An arginine on a strand of the target, a CENP-V/GFA domain-containing protein from Gammaproteobacteria, met the starting minibinder in two ways: it paired with acidic side chains and lay against an aromatic ring. All structures and shifts in binding described here were predicted by computation, and none was measured.

Target sequence: MEHEIQGSCLCGKVKCAVKGPFTRFYQCHCDRCQKKTGSAFASLIFTTPDKIRWVSGENNIKRFDLPKAVRFSNVFCTDCGSQVPYLSRDGSMLCIPAGFLDGDPKIVPQANIFWEEKFPWYEAGQDAVKYQQYPE

Starting binder, 77 residues: YLQRIIELAREVAREGDKEDVQYFGFMLEMFVDELERTIRNKGTLSRSDFEETFNRFVNSAQIHIENIKKAKALAAQ

Computed backbone of the complex, before any changes:
């Protein structure tokens, strides 16, 4: 059964509703995803382009398609820089940064992809001590 | 329809690298997923629904091939 989940950028100017259920959720460790997130990986949900409704702020988005890449895009709110949903460069897919969603997409990451490019510190960090707030 | 998919797959393999071929497989999976959702939602798959979805897939695959070629040309400069 389809369900709808809301998503928003940090400042709230970009808002979307996306239709589930979702069937593809990957953590991508490639160099370009590292650069666009400033993190070890990008958390990406993939679905078809017809599953999104732009509630507001669609005109407040910047898209950068890396010229030498076949498949890389960096798409973000121009005010707060938050990553937002985008159509793949070939138009086949809607790519949703999982952190954009305001609720539970009811799917967990199914795979880590481009694992050979991961940061050497990533796995060690997963074992690090967990604090509820700042370290004490 | 299958002949067209085979022709697209062969062109991706000719023009692209291993990643480009793997991505084409992902595109094909998304195409199949959309057909399955149509059947699930409507109870049937009309020829018109199939052709609409198939034509979007073909168009996307052609763009993927053009992006491969463009990236290769830029790398050669």
């Amino acid at each position: 059964m389809e369900h709808e989940i809301q998503g928003s950028c940090l400042c709230g100017k970009v808002k979307c509703a996306v239709k589930g259920p979702f069937t593809r959720f990957y953590q991508c460790h490639c160099d370009r995803c590292q650069k666009k997130t400033g993190s070890a990986f990008a958390s990406l949900i993939f679905t078809t382009p017809d599953k999104i409704r732009w509630v507001s702020g669609e005109n407040n988005i910047k898209r950068f398609d890396l010229p030498k890449a076949v498949r890389f895009s960096n798409v973000f709110c121009t005010d707060c820089g938050s990553q937002v949903p985008y159509l793949s460069r070939d138009g086949s897919m809607l790519c949703i940064p999982a952190g954009f969603l305001d609720g539970d997409p009811k799917i967990v990451p199914q795979a880590n992809i481009f694992w050979e490019e991961k940061f050497p510190w990533y796995e060690a960090g997963q074992d690090a001590v967990k604090y509820q707030q700042y370290p004490e | 329809y299958l002949q067209r998919i085979i022709e697209l797959a062969r062109e991706v393999a000719r023009e692209g690298d291993k990643e480009d071929v793997q991505y084409f497989g992902f595109m094909l999976e998304m195409f199949v997923d959309e057909l399955e959702r149509t059947i699930r939602n409507k109870g049937t798959l009309s020829r018109s629904d199939f052709e609409e979805t198939f034509n979007r897939f073909v168009n996307s695959a052609q763009i993927h091939i053009e992006n491969i070629k463009k990236a290769k040309a830029l790398a050669a400069q």

That arginine, R24, faced binder helix 2, which also reached target R71, D90 and M93. Helix 3 lay along the target loops carrying V70 and D90. Each round began from the running best, initially this design.

In round 1, for E29D, D33I and L74Q, the model expected binding to fall steeply. Binder E29 and D33 had formed salt bridges with target R24, while L74 on helix 3 had rested on target P67 and K68. The variant could not be placed reliably, so its contacts were unknown and no single change could be blamed.

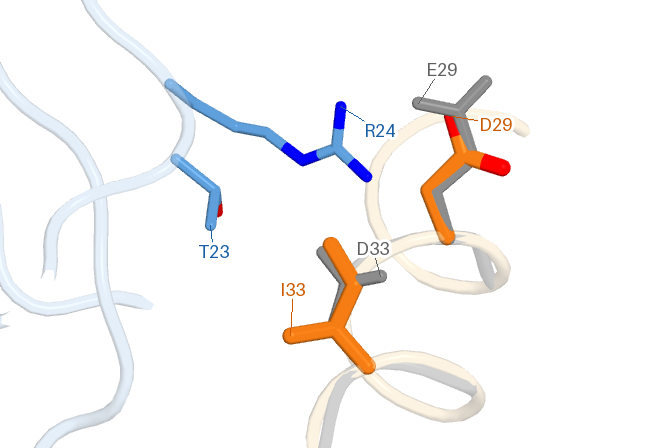
D33I and E29D overlaid on the earlier pose near target T23 and R24, with old side chains gray, new ones orange and target residues blue. Only one of the repeated predictions is pictured each time, with dashes for its possible hydrogen bonds; only those that persist from model to model count as bonds in the text.

The round 2 binder, with E29F and R37Q, was predicted to bind far less avidly than the running best. Phenylalanine could not replace the salt bridge to target R24, and binder R37 had hydrogen-bonded to target T48. No dependable pose emerged. Both rounds so far had altered E29, suggesting that its length and charge mattered.

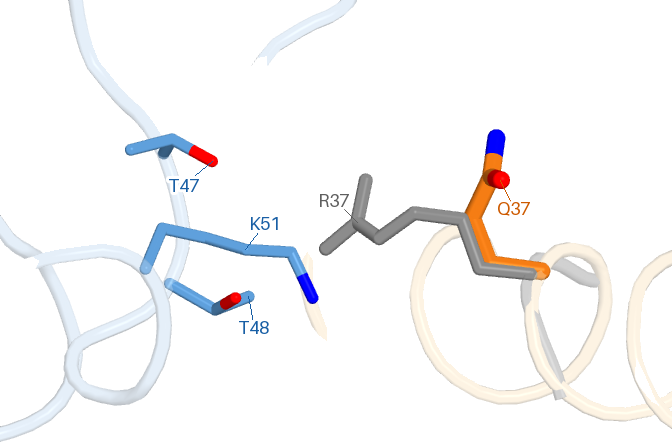
R37Q overlaid near target T47, T48 and K51.

Honestly, round 3's D20Y, I63N and L74E mutant looked like a long step backward in the model. It removed an acid paired with target R71 and made two hydrophobic helix 3 contacts polar, one at target D90 and one at P67 and K68. Any of these might explain why it found no settled position.

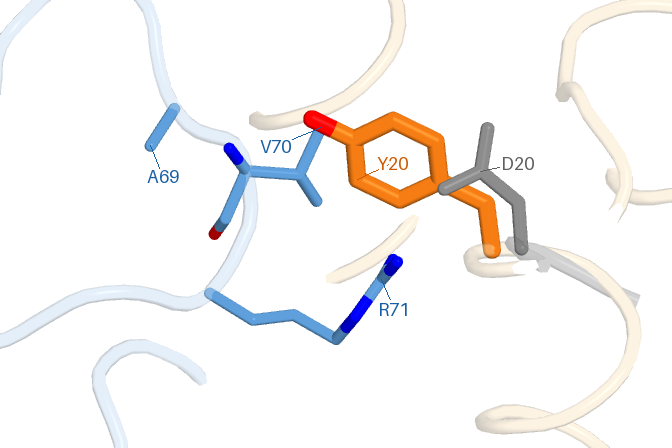
D20Y overlaid near target A69, V70 and R71.

In round 4, the binder bearing E19P outperformed the running best in the prediction and was carried forward. On helix 2, the glutamate had bridged to target R71 but sat near the like charge of target E117. Proline kept only the packing against target F114, so relief from repulsion may have offset the lost bridge.

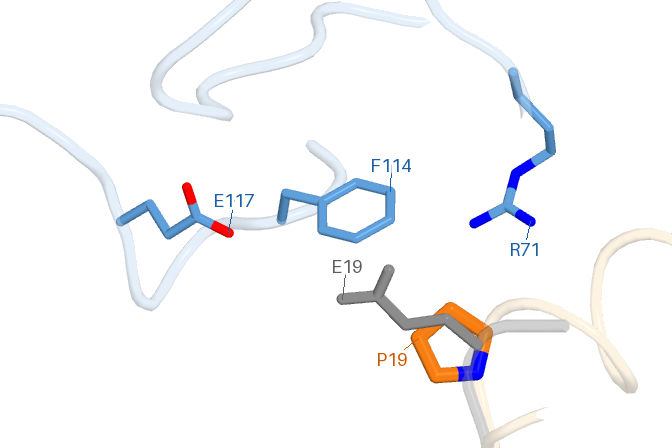
E19P beside target R71, F114 and E117.

For F26I, M27T and S60K in round 5, the model expected binding to drop sharply. Binder F26 had nestled among target R24, Y26, F46 and M93, a patch that a smaller, branched isoleucine would probably fill poorly. Binder M27 and S60 had both touched target D90 and S92, offering other possible causes. The new contacts were uncertain.

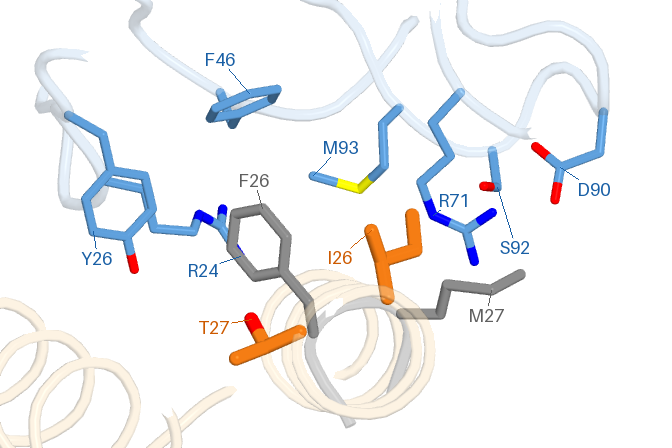
F26I and M27T with target R24, Y26, F46, D90, S92 and M93.

With D20L and R40M, the round 6 binder was expected to bind much less avidly than the running best. No clear pose resulted. Binder R40 had made no lasting contact, so the likelier cause was losing the salt bridge from D20 to target R71.

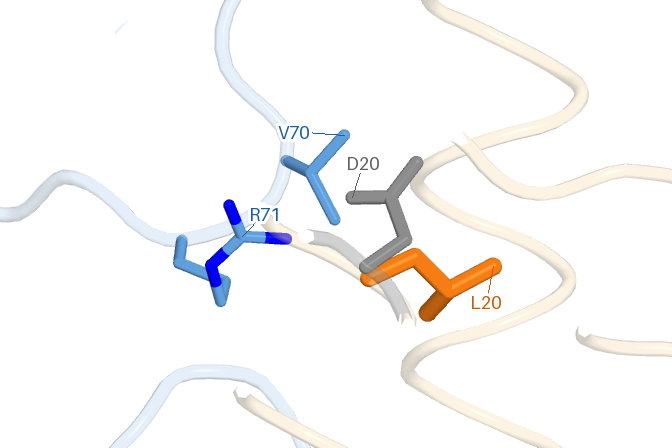
D20L overlaid near target V70 and R71.

Round 7's H64W and I68E mutant looked like a major predicted setback. On helix 3, H64 had only grazed target V70, R71 and D90, while I68 had leaned on that valine. The new arrangement was unresolved, but tryptophan may have been too bulky, and glutamate was a poor match for a hydrophobic partner.

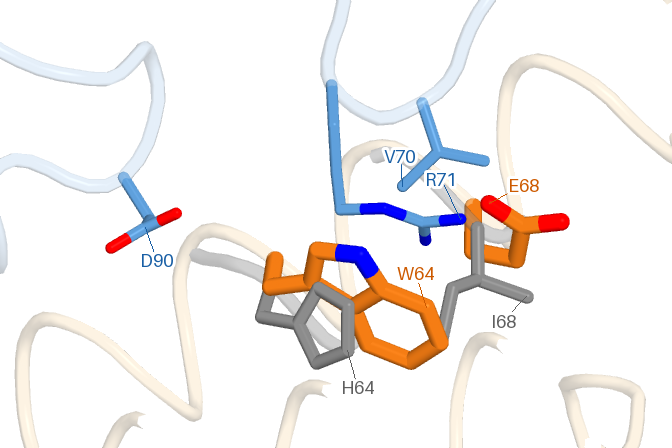
H64W and I68E overlaid near target V70, R71 and D90.

In round 8, the binder bearing Y23D and M30S badly underperformed the running best in the model. Binder Y23 had lain against target R71, D90 and M93 and hydrogen-bonded to D90, while binder M30 had covered target R24, T47 and M93. No firm pose remained, plausibly because both side chains shrank and the new acid faced another acid.

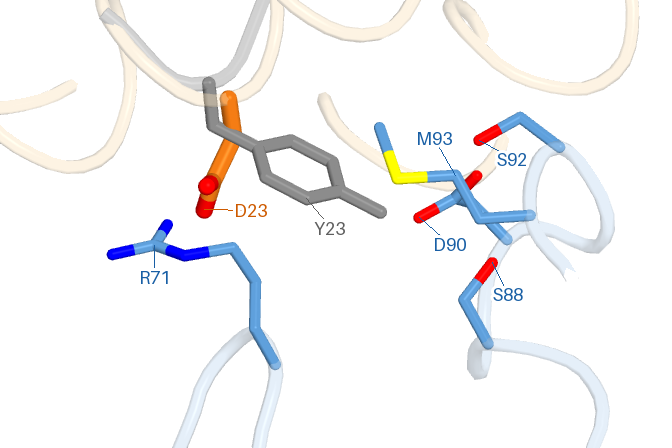
Y23D overlaid near target R71, D90 and M93.

For round 9's M27L, M30E and S60H, the model expected binding to fall a long way. The variant's placement was doubtful. Glutamate brought charge to a methionine contact with target M93, and the other changes may have disturbed the fit at target S92 and D90, whose backbone had hydrogen-bonded to binder S60.

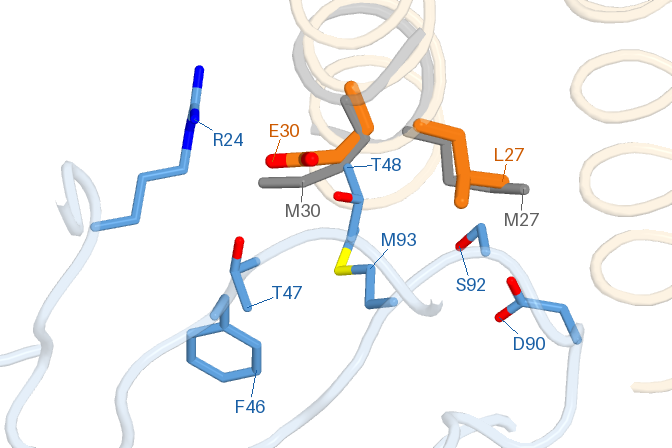
M30E and M27L overlaid near target R24, T47, D90, S92 and M93.

The round 10 binder, with E34G alone, was predicted to bind far less avidly than the running best. Contacts did not explain this, since E34 had merely sat near the like charge of target D50 and the variant had no reliable pose. Glycine may have destabilized helix 2.

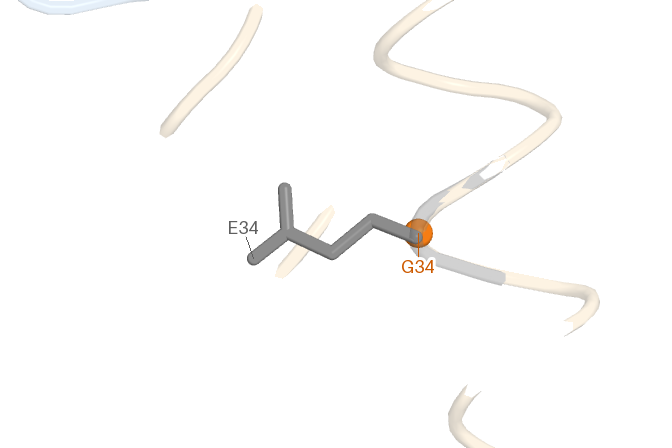
E34G on the earlier pose, with no target residue close enough to draw.

The Y23A and D33Y mutant of round 11 looked, as computed, like a large step backward. Alanine removed the ring and hydroxyl that had engaged target D90, and tyrosine removed a charge paired with target R24. Though no trustworthy complex emerged, a second loss involving Y23 hinted at that ring's importance.

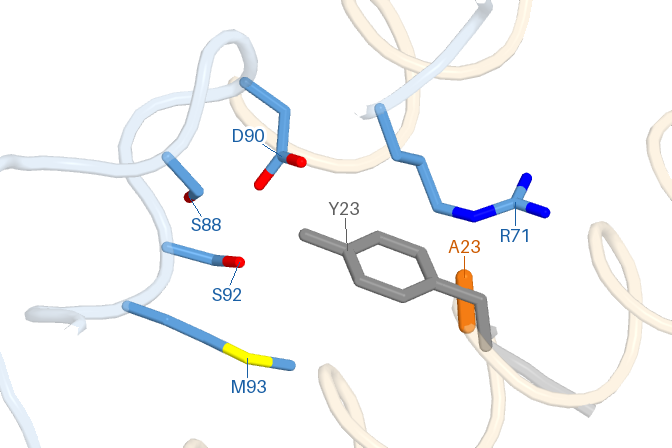
Y23A overlaid near target R71, D90 and M93.

In round 12, the binder bearing R40K and N67F fell far short of the running best in predicted binding. The first change was conservative and lay outside the steady contacts. Binder N67 had sat against target V70, so crowding by phenylalanine seemed the likelier cause, although no clear pose confirmed it.

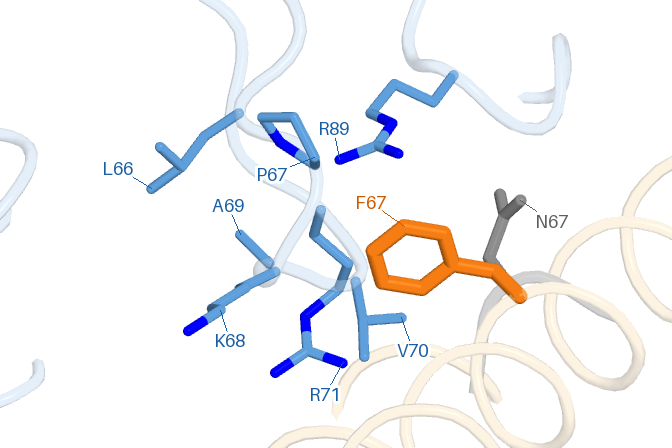
N67F overlaid near target L66 through R71, and R89.

For D20A and R37H in round 13, the model expected binding to weaken greatly. In the running best, binder D20 bridged to target R71 and binder R37 to target D50. Neither alanine nor a mostly neutral histidine was likely to preserve those pairings, and the variant could not be positioned with confidence.

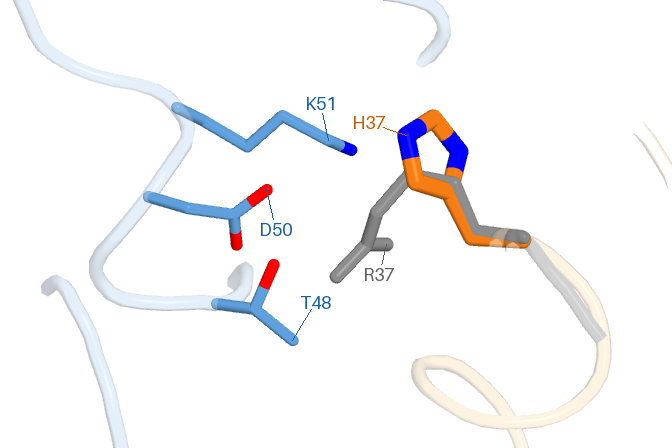
R37H overlaid near target T48, D50 and K51.

With H64F alone, the round 14 binder was expected to bind much less avidly than the running best. Histidine's faint contact with target V70, R71 and D90 hardly accounted for this, and phenylalanine's contacts were undetermined. Perhaps the charged surroundings called for a small, polar ring.

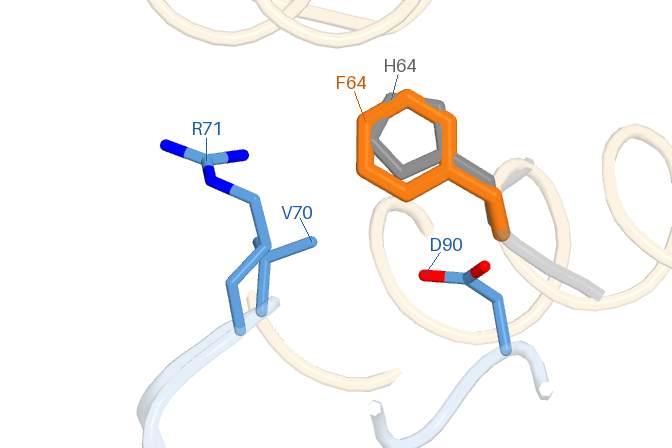
H64F overlaid near target V70, R71 and D90.

Honestly, round 15's N41E and A75R mutant looked like an improvement in the model, and both changes were kept. Neither original residue had steadily touched the target. On helix 3, R75 now hydrogen-bonded to the backbone of target K68, whereas E41 on helix 2 approached the like charge of target E2. Arginine's reach seemed the better explanation, but it was never tested alone.

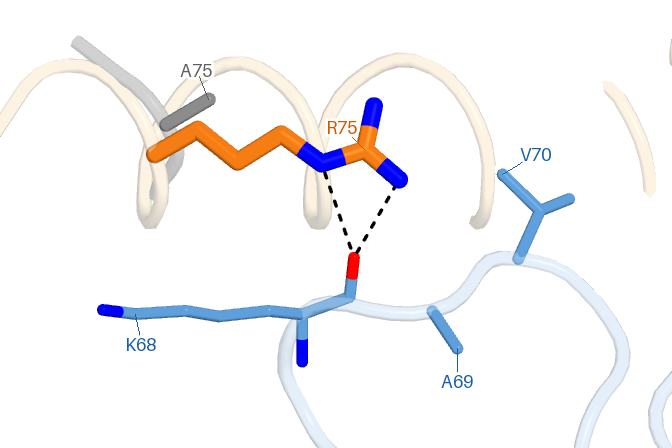
A75R beside target K68, A69 and V70.

In round 16, the binder bearing P19E performed like the running best in the prediction, so proline stayed. Glutamate kept the contact with target F114 and regained both the bridge to target R71 and the proximity to target E117. Those effects may have roughly cancelled, and proline's earlier advantage apparently depended on the surrounding sequence.

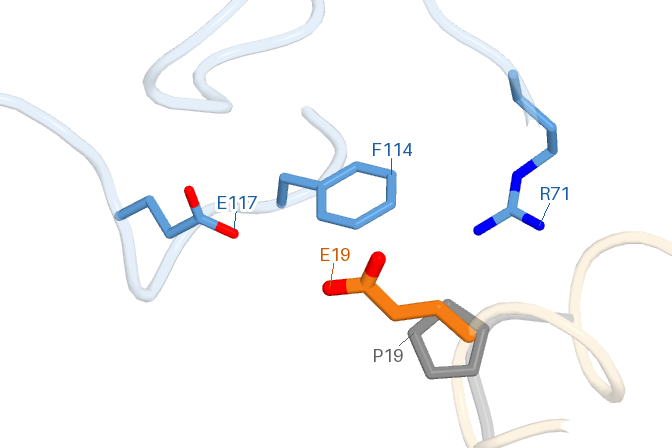
P19E beside target R71, F114 and E117.

For M30D and H64Y in round 17, the model expected binding to fall heavily. Binder M30 had been lying against target T47, T48 and M93, a role ill suited to a short acid. No convincing pose appeared, and the larger ring at position 64 was also suspect after round 14.

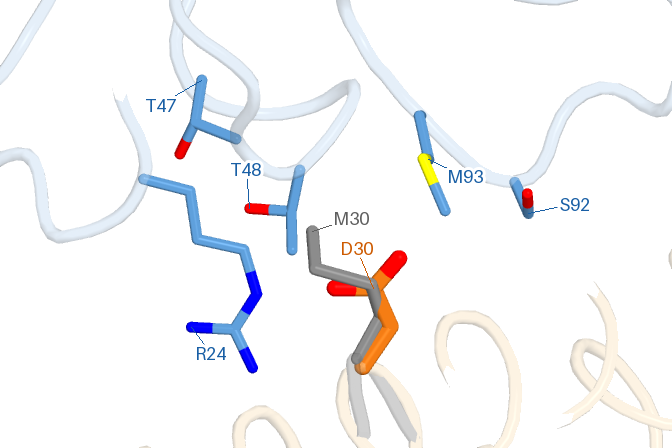
M30D overlaid near target R24, T47, T48 and M93.

The round 18 binder, with P19E, D33I and R37N, was predicted to bind more avidly than the running best and replaced it. E19 recovered its earlier contacts, and I33 traded a salt bridge for packing against target R24 and T48. N37 only brushed the target but removed a positive charge beside target K51, which now paired with binder E41. Since P19E alone had been neutral, the other two changes probably supplied the gain, in unknown shares. D33I was thus unlikely to explain round 1 by itself.

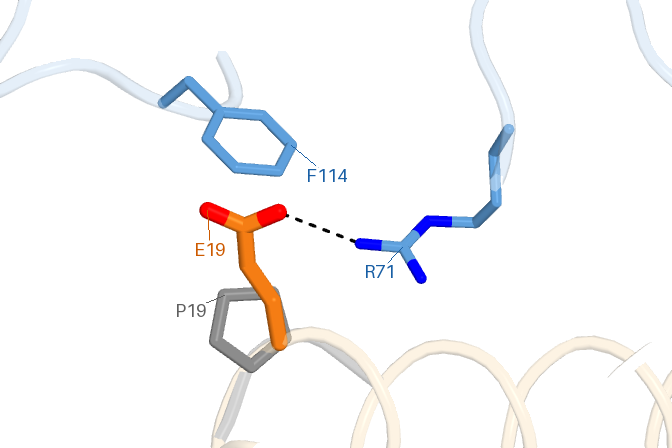
P19E beside target R71 and F114.

This design was the best overall, with predicted binding far above the start and a confidently modelled interface. It carried D33I, R37N, N41E and A75R.

Final binder: YLQRIIELAREVAREGDKEDVQYFGFMLEMFVIELENTIREKGTLSRSDFEETFNRFVNSAQIHIENIKKAKALRAQ

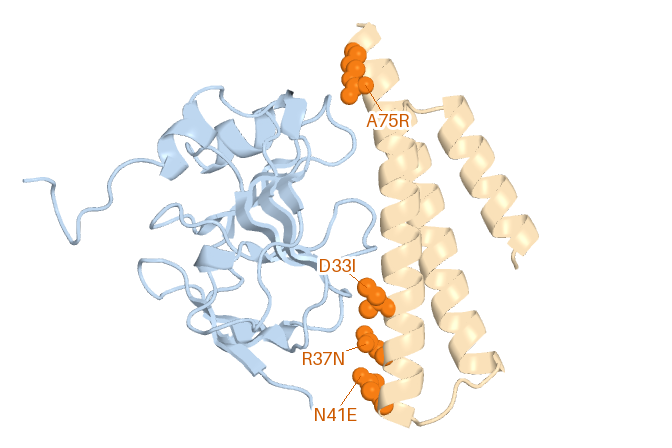
The final complex, with the target pale blue, the binder pale orange and side chains that differ from the start as orange spheres.

Overall, the predictions favored a helix 2 with aromatic Y23 and F26 and flexible, hydrophobic M27 and M30 over the patch around target M93, flanked by acids at binder positions 20 and 29 for target R71 and R24. Because those positions changed only in combinations, their individual needs remained inferences. Position 19 accepted glutamate or proline, while a hydrophobic 33, neutral 37 and acidic 41 worked well together.

On helix 3, the predictions favored a small hydrogen-bonding S60, histidine at 64, hydrophobic side chains at 63, 68 and 74, and an arginine at 75 reaching the target backbone. They disfavored glycine at 34 and phenylalanine at 64, each tested alone, along with combinations that stripped the central rings, made position 30 polar, replaced D20 or E29, or put larger rings beside target V70.